# Editing a minibinder against beta-hydroxyacyl-ACP dehydratase

The surface this binder covers on beta-hydroxyacyl-ACP dehydratase runs from the enzyme's N-terminal loop, across a helix, to a beta strand. It mixes hydrophobic side chains with charged ones and exposed backbone.

The target's sequence is: MRFALVDAVLERSADRIVTIKQVSLAEEYLQDHFPTFPVLPGVFMLEAMVQAARELTRTPEHPRPVLGQVRALKYGHFVKPGDVLRVEIELVARPGEGEADCKARALVLTPERLASGASGAGPASPPPVAASGRFLLRPPRPLHD

The 85-residue binder starts as: SLVRGFYFAYYFMRDTMEDFRNWEGEDWKPALNEFRDWFLIYFEEEEDKRRVSELFERLYKGEVYEDEFFRELRRLFEESIRRRQ

At the outset, the binder's first helix lays Phe8, Tyr11 and Phe12 against target Phe3. Trp23, in the following loop, rests on the strand, while Phe35 and Trp38 in the second helix cover target Val43. All structures and effects here come from computation, and none has been measured in an experiment.

## What do F8L and W23L do?

The modelled interaction gets much stronger, and this becomes the working design. Leu23 keeps the tryptophan's contacts with target Leu67 and Gly68, trades Val70 for Gln69, and adds a backbone hydrogen bond to Leu67. A smaller side chain may let the loop settle against the strand. Leu8 loses target Phe44, though the trial cannot separate the two edits.

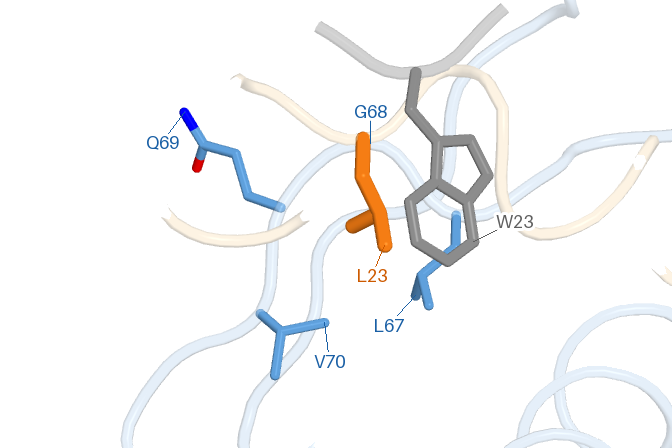
W23L beside target Leu67 to Val70, with the old binder laid onto the new pose, the old side chain gray, the new one orange and target residues blue. Each close-up shows one of several predicted models, with close polar atoms joined by dashes; the text goes by what most predictions agree on, which may be fewer bonds.

## How do F12R and L23I fare?

They are predicted to weaken binding and are dropped. Arg12 still touches target Phe3 and Phe44 but loses Val43 and Glu47, suggesting that a charged chain fills this largely hydrophobic patch less well than a ring. Ile23 keeps the backbone bond to target Leu67.

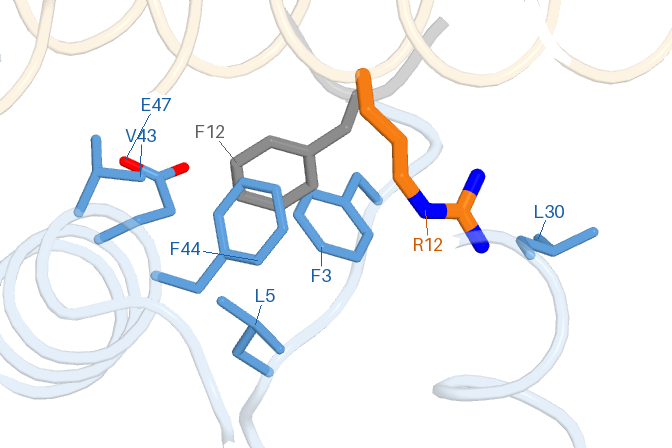
F12R among target Phe3, Val43, Phe44 and Glu47.

## What follows from L8F, D19N and N22Q?

Predicted binding falls sharply, so the working design stands. Binder Asp19, in the first helix, forms salt bridges with target Arg54 and Arg64. Neutral Asn19 loses both and hydrogen-bonds to target Glu47 instead. Binder positions 19 and 23 also lose their backbone bonds to target Leu67. These losses probably outweigh Gln22's new bonds to target Arg138.

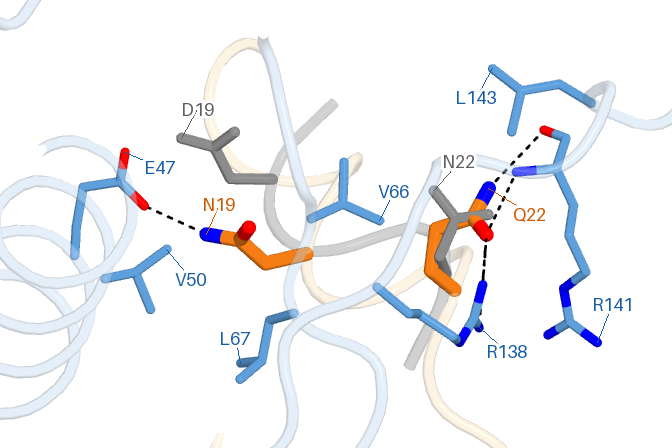
N22Q and D19N near target Glu47, Leu67, Arg138 and Arg141.

## What about G5Y, D15V and N22Y?

This set makes the modelled interaction far weaker and is left behind. Tyr5 loses glycine's backbone bond to target Asp32, and Val15 cannot make aspartate's hydrogen bond to the target Met1 backbone. Tyr22 keeps asparagine's contacts and adds target Leu143, so the first-helix edits seem the likelier cause.

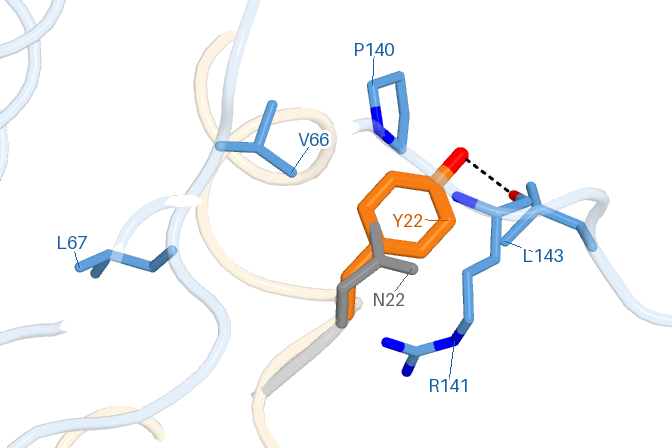
N22Y beside target Val66, Pro140, Arg141 and Leu143.

## Where do D19Y and D27G lead?

They lead to much weaker predicted binding, with no reliable placement of the binder, and are discarded. Tyrosine cannot replace Asp19's salt bridges and may crowd the site. Gly27 removes a side chain that bonds to the target Val70 backbone, and could loosen the second helix.

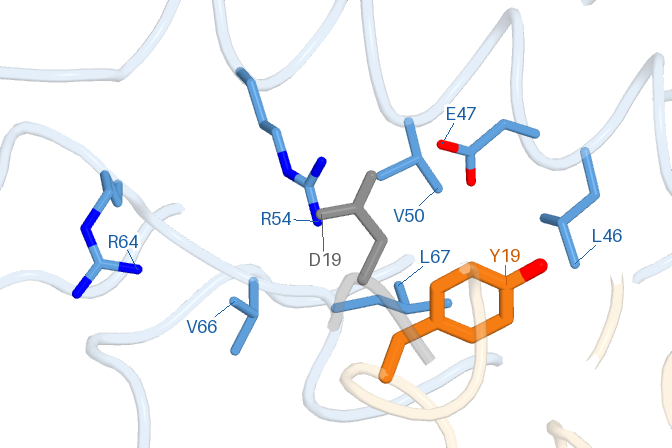
D19Y with target Glu47, Val50, Arg54 and Arg64.

## What happens with D15P, F20L and L23I?

The modelled interaction weakens greatly, and the working design stays. The variant's position is uncertain, so only the old contacts offer clues. Proline probably disturbs the first helix where Asp15 meets target Met1, and leucine may not reproduce Phe20's fit against target Leu46, Glu47 and Leu67.

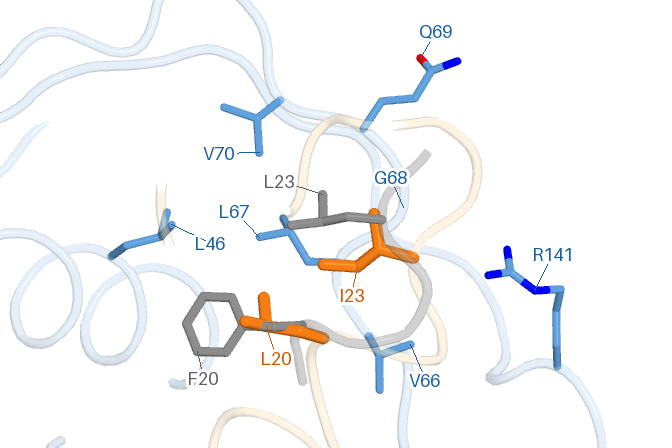
L23I and F20L, laid onto the earlier design's pose, near target Leu46 and Leu67 to Val70.

## How do D19N, N22Q and E34M combine?

Together they are predicted to weaken binding severely, and none is kept. Asn19 hydrogen-bonds to target Glu47 and Arg54, but the salt bridges are gone again, which suggests that charge matters here. On the second helix, Met34 still touches target Val43 and Tyr75 without glutamate's hydrogen bonds.

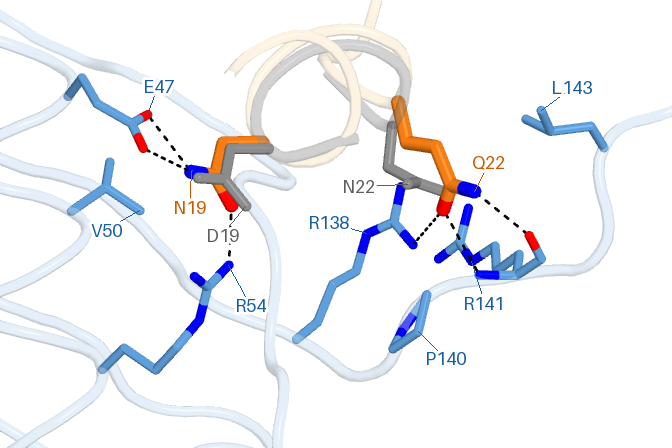
N22Q and D19N with target Glu47, Arg54, Arg138 and Arg141.

## What comes of D15E, F20V and R21W?

A large drop in predicted binding rules this set out. Glu15 bonds to the backbone of target Arg2 and Phe3, but Val20 holds none of phenylalanine's contacts, and Trp21 loses arginine's contact with target Leu143. Valine is plausibly too short to reach the target's leucines.

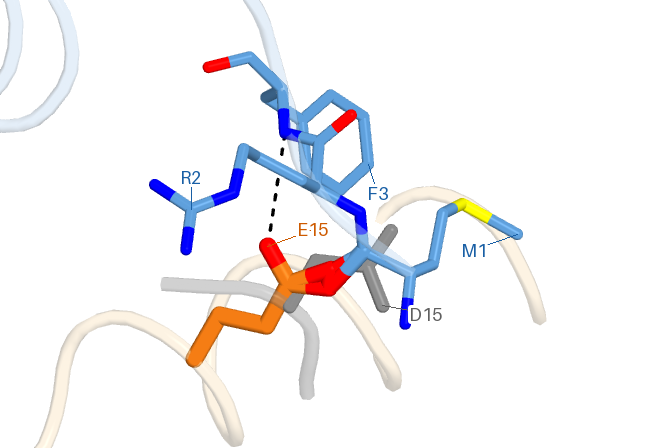
D15E beside target Met1, Arg2 and Phe3.

## What is the effect of L23Q and W38M?

The modelled interaction becomes much weaker, so neither is retained. Polar Gln23 loses the backbone bond to target Leu67 and the contact with Gln69. Met38 keeps target Pro41 and gains Phe44, but gives up His33 and Val43. A flexible chain may cover this patch less well than tryptophan's broad ring.

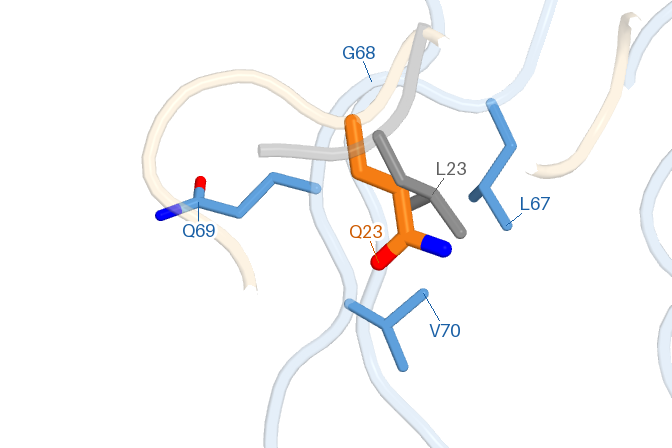
L23Q along target Leu67, Gly68, Gln69 and Val70.

## How do L8F, T16A and E34G play out?

They are predicted to strengthen binding, and all three enter the working design. Phe8 touches target Phe3 and Tyr29, as leucine does. Ala16 only grazes target Glu47, and Gly34 gives up hydrogen bonds to target Val43 and Tyr75. Elsewhere, binder Phe12 gains target Leu5 and binder Asp15 bonds to the target Phe3 backbone, but the contacts do not clearly explain the gain.

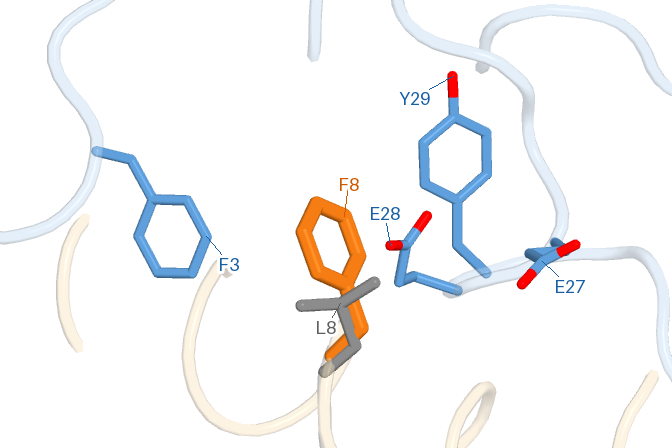
L8F near target Phe3, Glu27, Glu28 and Tyr29.

## What do Y11S and E18A bring?

Predicted binding is essentially unchanged, and the working design stays as it is. Ser11 still touches target Phe3, while Ala18 loses glutamate's salt bridge to target Arg64. Neither that bridge nor the tyrosine ring appears essential.

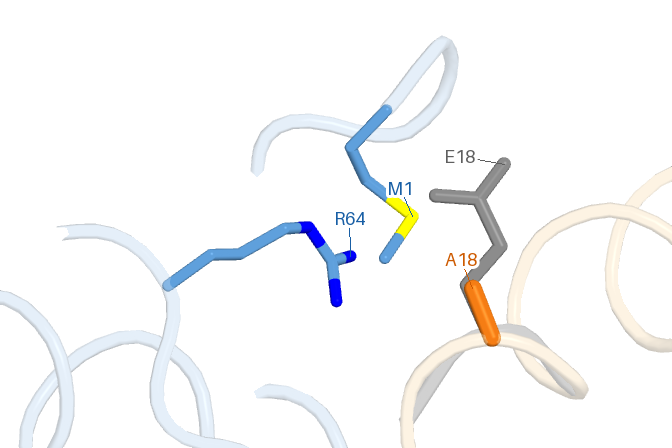
E18A with target Met1 and Arg64.

## What happens with S1Y, D27N and I41S?

The modelled interaction gets weaker, and the edits are set aside. At the binder's N-terminus, Tyr1 touches target Asp32 but loses the backbone hydrogen bond. Asn27 keeps its bond to target Val70 while its packing shifts to Gln69. Ser41 gains a backbone bond to target His33, so these mixed changes point to no single cause.

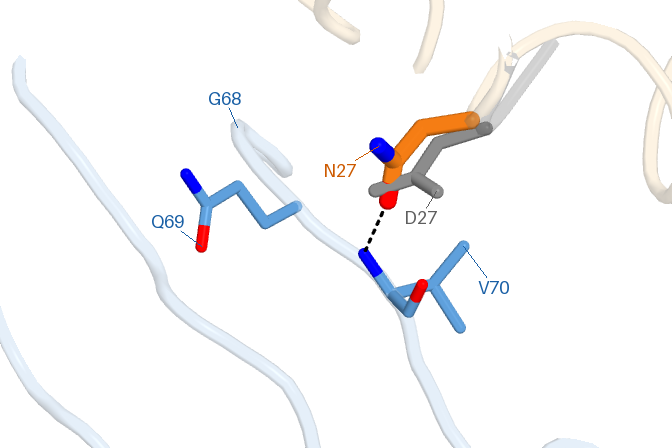
D27N beside target Gly68, Gln69 and Val70.

## How do F12I, N22M and A31G fare?

Binding is predicted to be far weaker, with no dependable bound arrangement, so the edits go no further. Isoleucine may fail to span target Phe3, Leu5, Phe44 and Glu47 as Phe12 does. Met22 lacks the amide that bonds to the target Arg141 backbone, and Gly31 could destabilize the second helix.

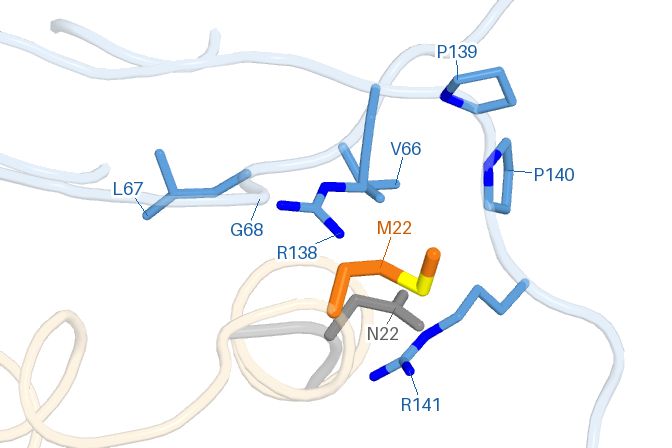
N22M near target Val66, Pro140 and Arg141.

## What about A16N and D19L?

This pair greatly weakens the modelled interaction and is not adopted. The binder's placement is again uncertain. Leucine offers no charge to target Arg54 and Arg64, a likely cost, while Asn16 adds bulk where alanine only brushes target Glu47.

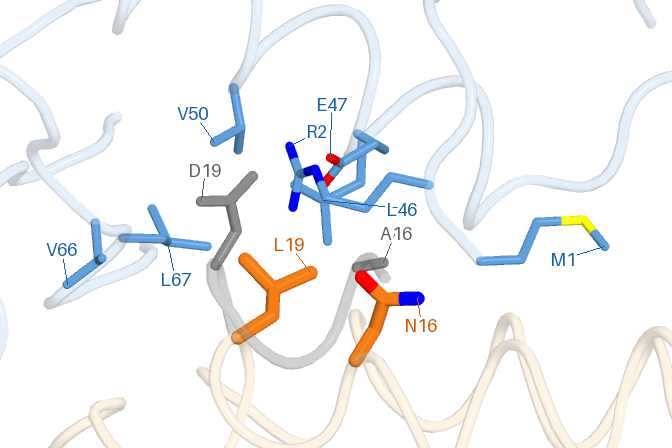
D19L and A16N with target Leu46, Glu47, Val50 and Leu67.

## Where do E18L, P30M and A31V lead?

The modelled interaction gets stronger, making this the working design. Leu18 exchanges the salt bridge with target Arg64 for a backbone hydrogen bond and lies against target Met1. Met30 reaches target Val70 and Leu73, where proline has no lasting contact. Val31, like alanine, hardly meets the target. Added hydrophobic contact is a plausible explanation, though no edit is isolated.

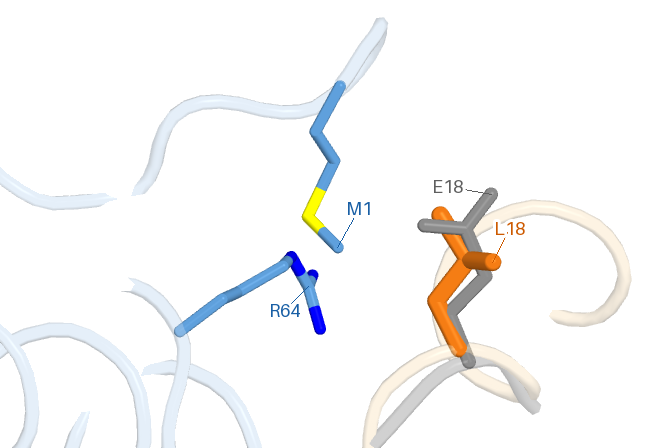
E18L beside target Met1 and Arg64.

## What do S1N, Y11D and N22Y do?

Predicted binding holds about level, and the edits are not carried forward. Asp11 gains a salt bridge with target Arg2, while Asn1 loses the bond to target Asp32. Tyr22 adds contact with target Pro140 and Leu143 but loses asparagine's side-chain bond to the Arg141 backbone. Gains and losses may cancel.

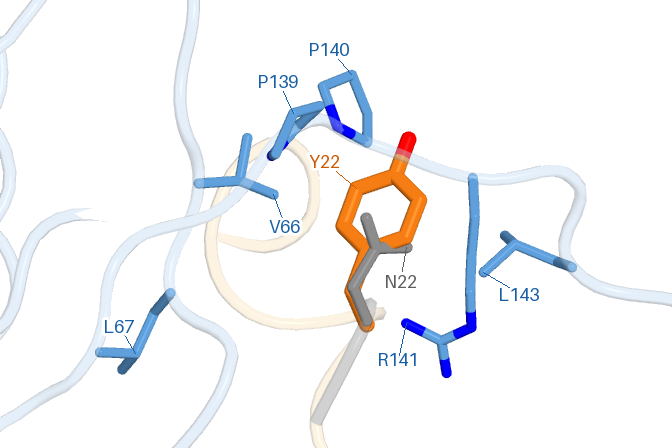
N22Y among target Val66, Pro140, Arg141 and Leu143.

## The resulting design: T16A, E18L, W23L, P30M, A31V and E34G

The best design comes from the E18L, P30M and A31V trial and is predicted to bind much more strongly than the start, with a confidently modelled interface. Position 8 is back to phenylalanine.

Its sequence is: SLVRGFYFAYYFMRDAMLDFRNLEGEDWKMVLNGFRDWFLIYFEEEEDKRRVSELFERLYKGEVYEDEFFRELRRLFEESIRRRQ

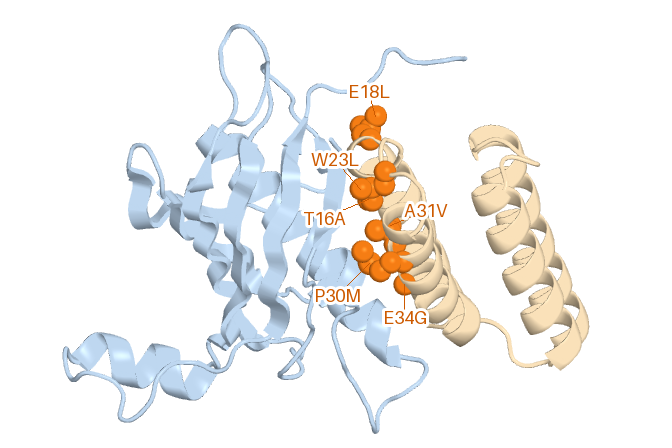
The whole final complex, with the target pale blue, the binder pale orange and side chains that differ from the start as orange spheres.

## What does this target want from a binder?

Because edits come in groups, each preference is an inference. Most consistently, the predictions favor aspartate at binder position 19, pairing with target Arg54 and Arg64 despite nearby Glu47. Around it, they favor phenylalanine at 12 against target Phe3 and Phe44, phenylalanine at 20 against target Leu46 and Leu67, and aspartate at 15 for the target's N-terminal backbone.

Along the target's strand, they favor binder Leu23 and Asp27, with binder Trp38 over target Pro41 and Val43. Hydrophobic side chains at binder positions 18 and 30 appear to extend the interface, while position 11 tolerates change and 16 and 34 can be small.

The predictions argue against removing the charge at binder position 19, replacing the rings at 12, 20 or 38, making 23 polar, or putting proline inside the first helix.